Mutating a minibinder against the beta subunit of 6-hydroxypseudooxynicotine dehydrogenase

The target is the beta subunit of the 6-hydroxypseudooxynicotine dehydrogenase complex from Actinomycetes, or possibly one domain of it. Its binding site spans short helices, strands and adjoining loops, and mixes nonpolar side chains with charged ones.

Target sequence: MGNDQHHSATTLRVNGKPHTLTVDHRRVLLDLLREDLGLTGAKKGCDHGQCGACTVLVDGRRVNSCLLFAVALDGCEVTTVEGLSGDGEEPHPLQRAFLERDAFQCGYCTPGQICSAVGVLAEAAAGHPSHVTAPGAPSGEPVPLDRDEIRERLSGNLCRCGAYPRIAEAVEDVIP

The binder is a 74-residue minibinder that initially has no reliably predicted position on the target. Every structure and binding outcome described here is computed rather than measured. Each mutant is made from, and compared with, the best binder so far, called the working design. Mutations always refer to the binder.

Starting sequence: QFKNKFSKVSEEELVEASKELGVSDEDIEFAIKQAKIYAKYSGFSYKFLLFNLLMKAFYELNKDGAYKFYSKFN

Folding the sequences together gives this model.
């Protein structure tokens, strides 16, 4: 039974693997990832977009997975922290940098921070401004990520353990 | 496919439907502001993000409202 009044057949590619599921229209992506697919790196925090613990990548861009309904993402690609290394055994450069800088304490926010940082690097490389980017910056040219840019862009990912300075260092380590 | 049918929906239709189903003006204004912020970073259209934020407004308050909101645009 693929579709009915409250459900639709939904296909997502998650960490490179296609999944077709019959999905309740009210199923948020976070719950699908954690409960239906067993991908528990993304954490449920505030559940309405303010803490960032649920951050994943959809079509390469960071999103709060607690805000997106899975049926509306049919045909999209989702990457969680578990899938950042792709097929290989080598961690993503940001995963390595987080480990090398000890950029976590309790680890609850870490999966969201890493996914958010991946998105931040892509956004800056594509020239997307933040609140602290100079207003006249040319669109389409990379935004240099200094400490202020990193702090601003990651401000939506709360860390109650006080690991922010090391998180910023880890992000700086992977900037060319 | 949701994306094909949704492409024909206007922002005004989204806002009107959410009002009809009981979302407050304050929650709608918040959803609009948040959707604009996310549209700068996510690569999703403003309208799509607004849809998701308005759906979320029903998630905590009105299960039937969420189904009705989705069905208007599917």
């Amino acid at each position: 039974m693929g579709n009915d009044q409250h459900h639709s057949a939904t296909t997502l590619r998650v960490n490179g693997k296609p999944h077709t599921l019959t999905v309740d229209h009210r199923r948020v992506l976070l719950d699908l990832l954690r409960e239906d697919l067993g991908l528990t790196g993304a954490k449920k925090g505030c559940d309405h977009g303010q803490c960032g613990a649920c951050t994943v990548l959809v079509d390469g861009r960071r999103v709060n997975s607690c805000l997106l309904f899975a049926v509306a993402l049919d045909g999209c690609e989702v990457t969680t922290v578990e899938g950042l290394s792709g097929d290989g055994e080598e961690p993503h450069p940001l995963q390595r940098a987080f480990l090398e800088r000890d950029a976590f304490q309790c680890g609850y926010c870490t999966p969201g921070q890493i996914c958010s940082a991946v998105g931040v690097l892509a956004e800056a490389a594509a020239g997307h401004p933040s609140h602290v980017t100079a207003p006249g910056a040319p669109s389409g040219e990379p935004v240099p990520l200094d400490r202020d840019e990193i702090r601003e862009r990651l401000s939506g990912n709360l860390c109650r353990c006080g690991a922010y300075p090391r998180i910023a260092e880890a992000v700086e380590d992977v900037i060319p | 496919q949701f994306k094909n049918k949704f492409s024909k929906v206007s922002e005004e239709e989204l806002v009107e439907a959410s009002k009809e189903l009981g979302v407050s003006d304050e929650d709608i204004e918040f959803a609009i502001k948040q959707a604009k912020i996310y549209a700068k970073y996510s690569g999703f259209s403003y309208k799509f993000l607004l849809f998701n934020l308005l759906m979320k407004a029903f998630y905590e308050l009105n299960k039937d409202g969420a189904y009705k909101f989705y069905s208007k645009f599917n």

In the presence of S42N, predicted binding to the target appears enhanced. The binder now settles into a defined position, with N42, on its third helix, resting against target V63 and hydrogen bonding to the backbone and side chain of target N64. An amide reaches farther than a serine hydroxyl and offers both donor and acceptor groups, which may help it engage this strand. S42N becomes the working design.

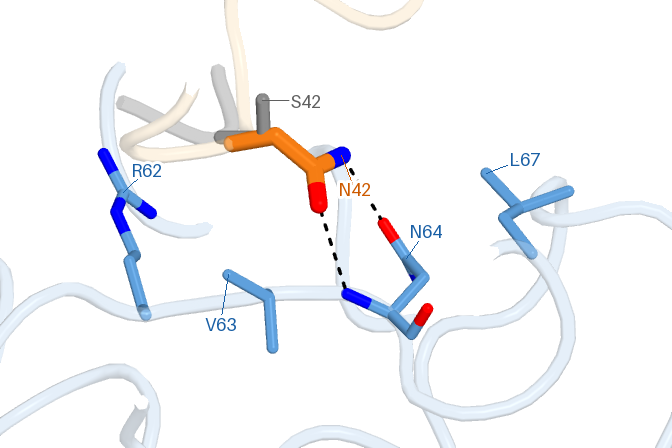
S42N near target R62, V63, N64 and L67, with the old binder laid onto the new pose, the old side chain gray, the new one orange and target residues blue. Each close-up shows one of several predicted models, with close polar atoms joined by dashes; the discussion ignores those that don't recur across predictions.

G43S/E60I is predicted to be detrimental to binding, relative to the working design. The backbone of G43, in a binder loop, hydrogen bonds to target R61 and R62, whereas S43 only leans against R61. On the fourth helix, E60 has no lasting target contact, and I60 merely grazes target R26. Glycine may permit a backbone shape that serine disfavors, although the two mutations cannot be judged separately. Neither is kept.

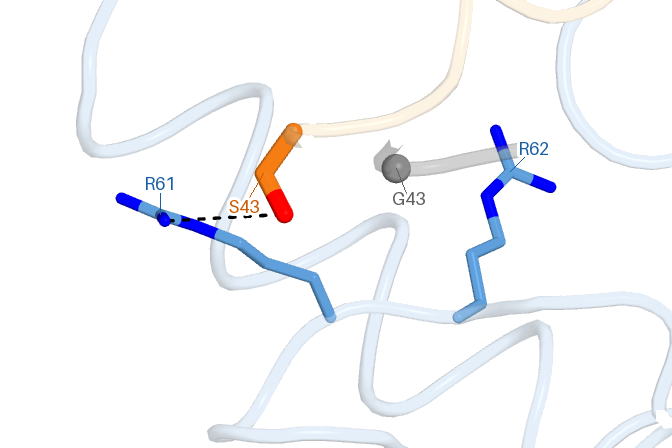
G43S beside target R61 and R62.

The Y59L form of the binder is predicted to grip the target much more tightly. Y59, on the fourth helix, lies against target R26 and F69 and hydrogen bonds to the R26 backbone. Leucine gives up that bond but still touches both residues, while binder Y67 gains a hydrogen bond to R26. A more compact nonpolar side chain may fit better here and let its neighbors settle, so losing a hydrogen bond need not be a net loss. Y59L is carried forward.

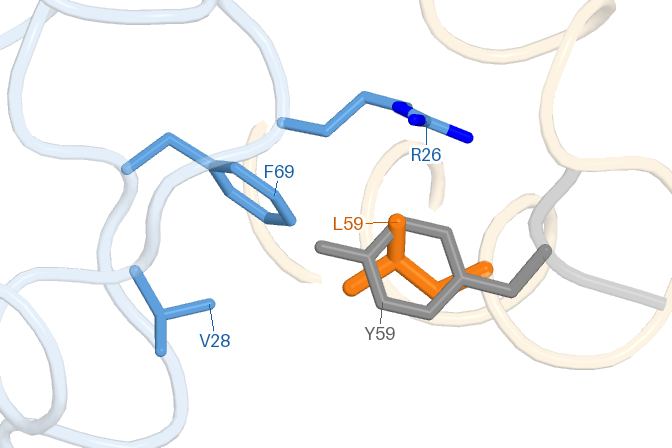
Y59L with target R26, V28 and F69.

With N52I/K63Y, predicted binding appears greatly diminished. In the working design, N52 on the fourth helix sits against target L68 and F69 and hydrogen bonds to the F69 backbone, while K63 on the fifth helix lies along target R26. The mutant cannot be placed with confidence. Isoleucine has no side-chain group to replace the amide's bond, a plausible cause, but the bulky tyrosine could also be responsible. The pair is discarded.

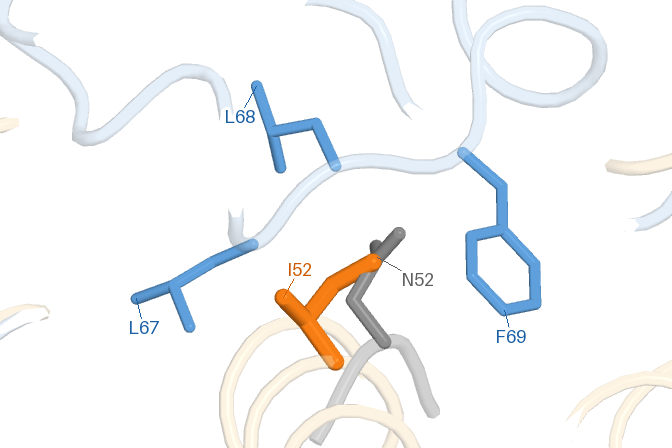
N52I near target L67, L68 and F69.

Y41R/F44H is expected to be beneficial for binding. Y41, on the third helix, only brushes target E152, whereas R41 lies against target R62 and hydrogen bonds to S155. In the following loop, H44 keeps the contacts of F44 with target V58, R61 and V63, and adds hydrogen bonds to R61 and to the backbones of R61 and R62. Binder N42 also gains contact with R62, though binder F48 leaves target L73. A ring with polar nitrogens seems suited to this partly polar patch, but the credit belongs to the pair, and both mutations are retained.

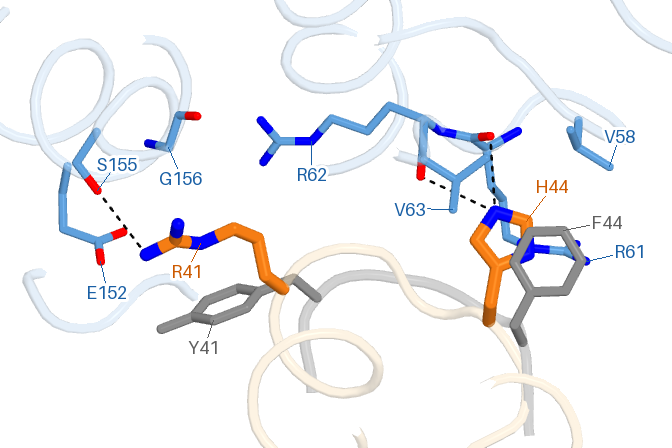
Y41R/F44H among target V58, R61, R62, V63, E152 and S155.

The E60Y/K63P form grips the target more tightly in the prediction. Where E60 has no steady partner, Y60 hydrogen bonds to both the side chain and the backbone of target D47. P63 preserves the contact that lysine made with target R26, while binder H44 loses its bond to the target R62 backbone. The pair removes a negative charge from the vicinity of an aspartate and a positive charge from beside an arginine, and either change could help, as could the new bonds. Both join the working design.

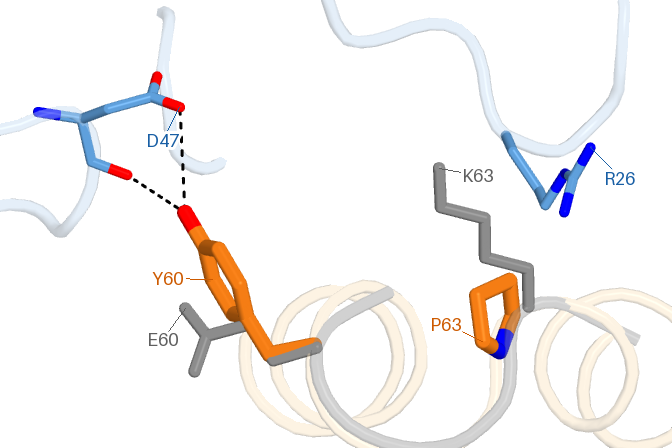
E60Y/K63P with target R26 and D47.

In the presence of Y67F, modelled binding appears diminished. Y67, on the fifth helix, nestles against target H6, D24, H25 and R26, and hydrogen bonds to D24 and R26. Phenylalanine touches the same residues but forms neither bond. Because the two side chains differ only by a hydroxyl, the comparison suggests that this group contributes to binding in its own right. The tyrosine stays.

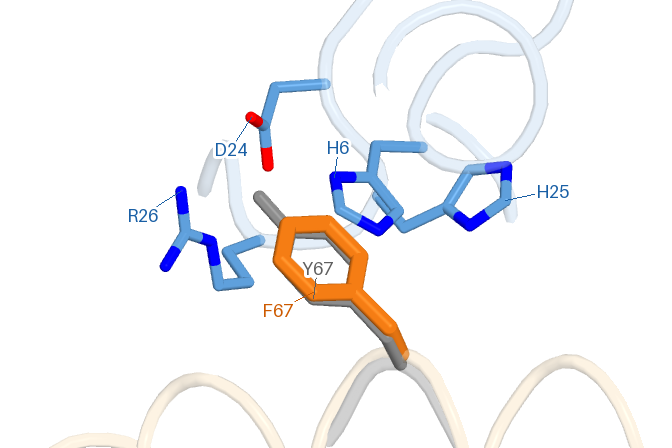
Y67F against target H6, D24, H25 and R26.

Y67D is predicted to be strongly detrimental to binding. The ring that lay against target H6, D24, H25 and R26 is gone, and the binder no longer has a dependable placement. Aspartate might seem a natural partner for R26, but it is probably too short to fill the space, and it brings negative charge toward D24. The mutation is rejected.

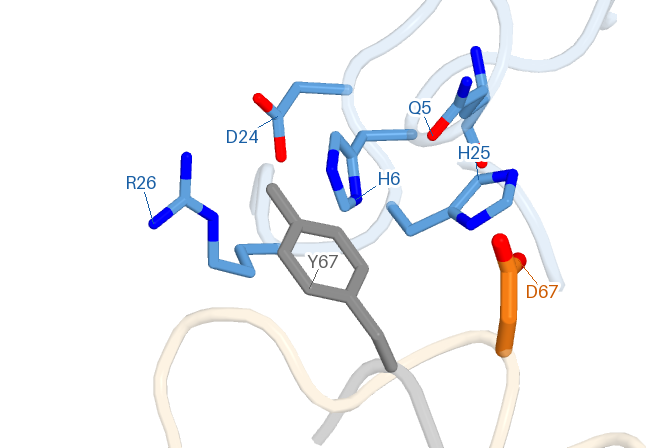
Y67D near target H6, D24, H25 and R26.

The H44F/Y67D form is expected to grip the target far less tightly. This mutant does adopt a defined position, but D67 offers only a hydrogen bond to target H25 in place of the tyrosine's contacts. F44 touches target V58, R61, V63 and L68, without the histidine's bond to the R61 backbone, and the contacts of binder R41 and N42 with target R62 rearrange. Since Y67D is very damaging alone, the result says little about F44, except that it does not make up the loss. Neither mutation is adopted.

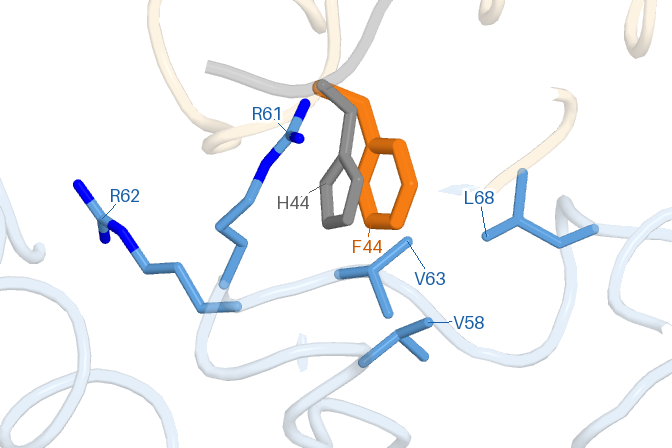
H44F with target V58, R61, R62, V63 and L68.

With Y67R, predicted binding appears sharply diminished. Arginine forms a salt bridge with target D24 and still touches H6 and R26, but it loses the tyrosine's contact with H25 and places a positive charge next to R26. With opposite charges side by side on the target, a binder charge of either sign probably meets repulsion as well as attraction. A neutral ring with a hydroxyl can serve both neighbors, and Y67 is again retained.

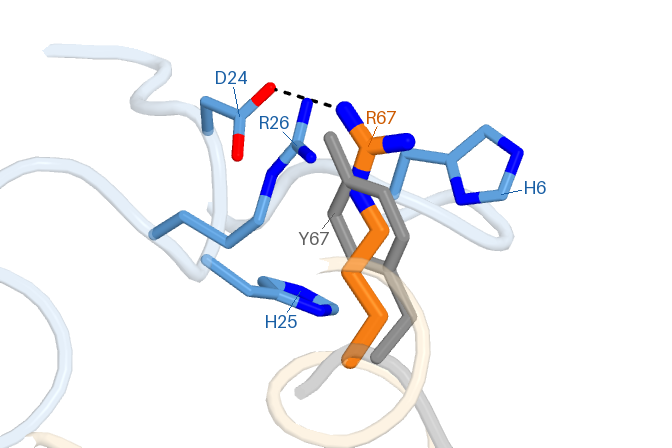
Y67R beside target H6, D24, H25 and R26.

L59V/A66K is likely, by the computed result, to be very detrimental to binding. In the working design, L59 touches target R26 and F69, and A66 on the fifth helix also rests on R26. The mutant yields no trustworthy binding position. Valine may be too short to span the gap that leucine fills, and lysine may crowd or repel R26, but their effects are not separated. Both are set aside.

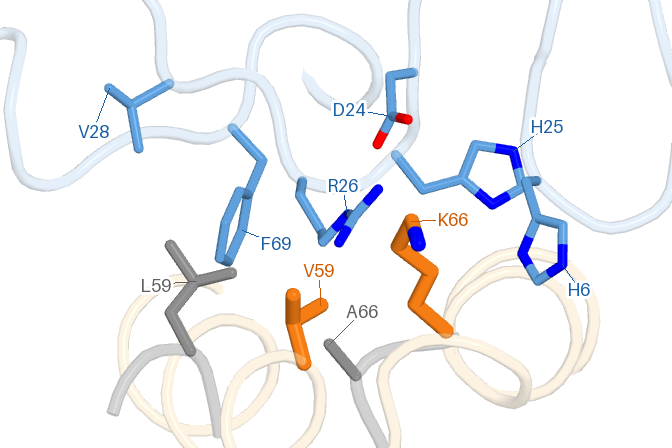
L59V/A66K near target D24, H25, R26, V28 and F69.

The F2M form is predicted to grip the target less tightly. F2, on the first helix, rests on target A72. M2 instead touches target C76 and makes a backbone hydrogen bond to target D59. Binder K5, H44 and F48 gain contacts, while binder R41 loses its hold on target R62. A rigid ring may seat better than a flexible chain, but these mixed changes do not clearly explain the result. F2 remains.

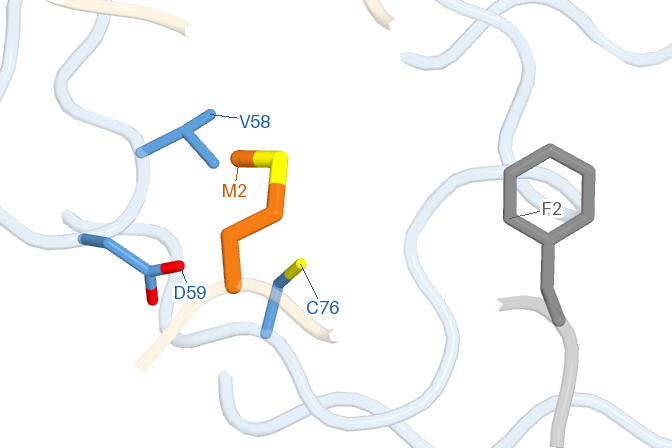
F2M near target V58, D59 and C76, with the old binder laid onto the new pose.

In the presence of G43K/D64E, computed binding appears diminished. G43 now only skims target R61, and K43 reaches to target H128. On the fifth helix, D64 grazes target R26, and E64 makes similarly faint contact with H6 and R26. Binder R41 and N42 lose interactions with target R62, although H44 regains its bond there. As with G43S, replacing glycine may disturb the loop, but again a second mutation clouds the inference. The working design is unchanged.

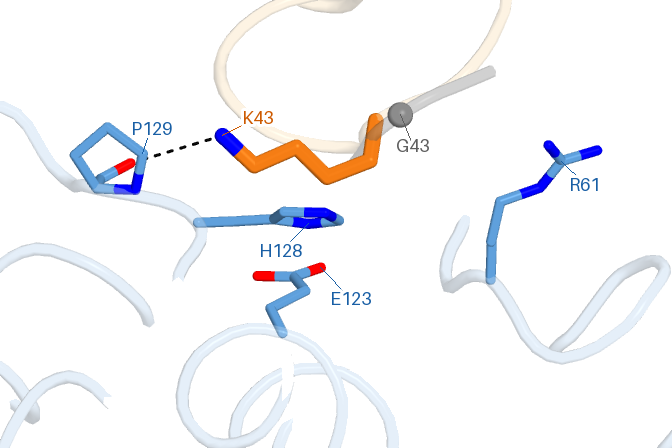
G43K with target R61, E123, H128 and P129.

M55G is expected to be highly detrimental to binding. M55, on the fourth helix, lies against target F69, which glycine can scarcely reach. Removing the side chain probably leaves a gap beside the aromatic ring, and glycine also tends to destabilize helices, here one that carries much of the interface. Contacts gained by binder H44 and F48 do not compensate, and methionine is kept.

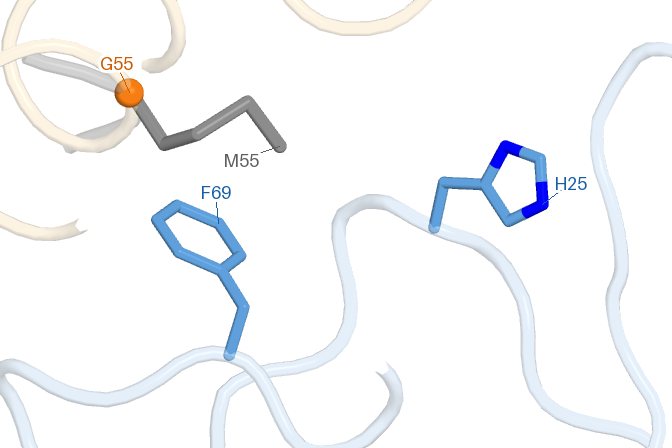
M55G near target H25 and F69.

The Y38F form is predicted to grip the target about as tightly as the working design. Y38, on the third helix, touches target L67 and hydrogen bonds to the backbone of target G49. F38 loses the bond but rests against both residues, with small rearrangements at binder R41 and F48. This hydroxyl seems dispensable, unlike that of Y67, so the same substitution can matter quite differently at two positions. With no clear gain, Y38 stays.

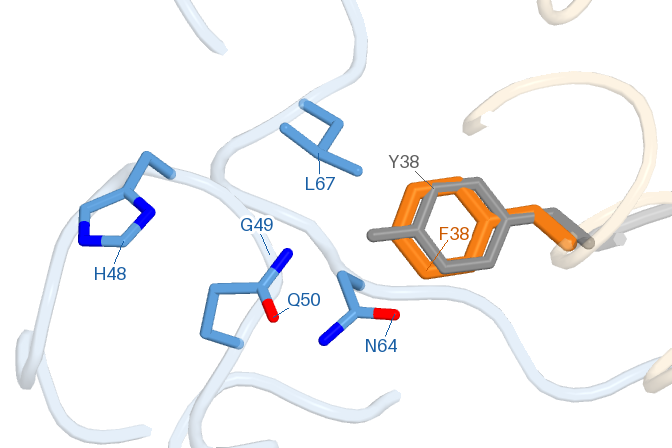
Y38F with target H48, G49, Q50, N64 and L67.

With N52D/K56R, predicted binding appears greatly diminished. Both positions lie on the fourth helix, where N52 hydrogen bonds to the backbone of target F69. K56 touches F69, forms a salt bridge with target D47, and hydrogen bonds to the backbones of target D47 and C66. No convincing placement survives the changes. Although they look conservative, aspartate puts a charge beside nonpolar residues, and arginine's broad tip may not fit where lysine's does. Either could be the cause, and neither is kept.

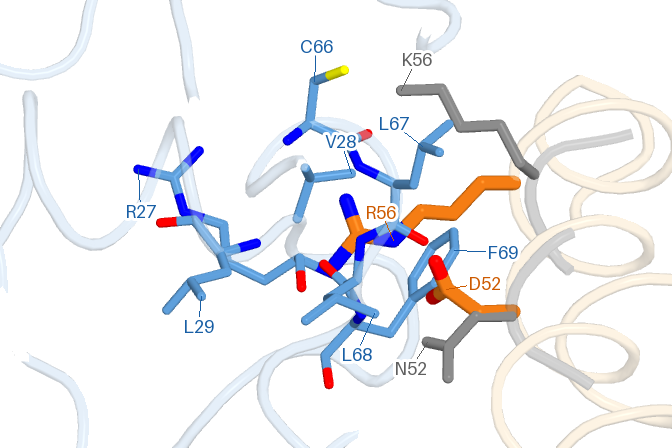
N52D/K56R near target C66, L67, L68 and F69, with the mutant laid onto the earlier design's pose.

H44S/K47N is predicted to be markedly detrimental to binding. S44 makes only glancing contact with target R61, giving up the histidine's backbone bond and its contacts with target V58 and V63. Binder F2 shifts, and binder N42 no longer lies against target R62. Position 47, on the fourth helix, has no steady target contact as either lysine or asparagine. Loss of the ring at 44 is therefore the likelier cause, though an indirect effect of K47N is possible. The pair is not adopted.

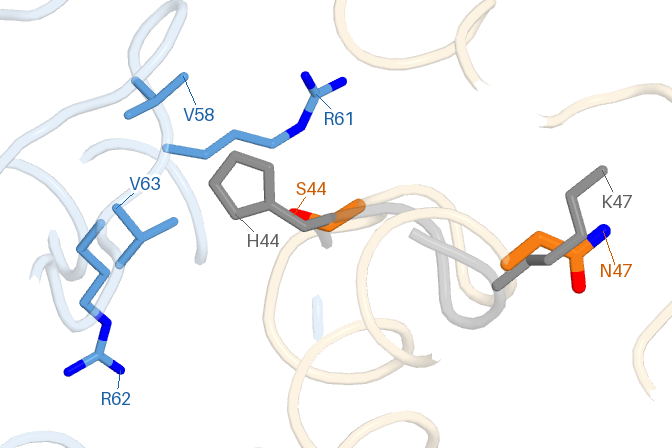
H44S/K47N with target V58, R61, R62 and V63.

The best design overall carries Y41R/S42N/F44H/Y59L/E60Y/K63P. It is predicted to bind far better than the starting design, and its interface is modelled with confidence.

Final sequence: QFKNKFSKVSEEELVEASKELGVSDEDIEFAIKQAKIYAKRNGHSYKFLLFNLLMKAFLYLNPDGAYKFYSKFN

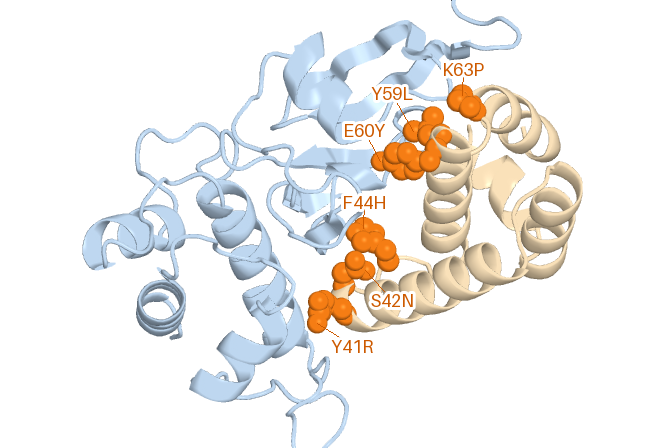
The final complex, with the target pale blue, the binder pale orange and side chains that differ from the start shown as orange spheres.

The predictions favor a binder that covers the target's nonpolar patch and supplies well-placed polar groups around it. Against target F69, they favor leucine at binder position 59 and a substantial nonpolar side chain such as methionine at 55, with binder F2, F48, F51 and L53 covering nearby target L67, L68 and A72. Binder N52 and K56 bond to the target backbone, and K56 and Y60 engage target D47, although these three were changed only in pairs. Beside target D24 and R26, tyrosine is preferred at binder position 67, for both its ring and its hydroxyl, with the compact, uncharged P63 and A66 alongside. Along target R61 to N64, the favored arrangement is binder R41, N42, G43 and H44, while binder position 38 accepts either tyrosine or phenylalanine. The predictions argue against a charge of either sign at 67, glycine at 55 and methionine at 2. On the less direct evidence of paired mutations, they also discourage replacing G43, N52 or K56, shrinking 44 or 59, and placing lysine at 66.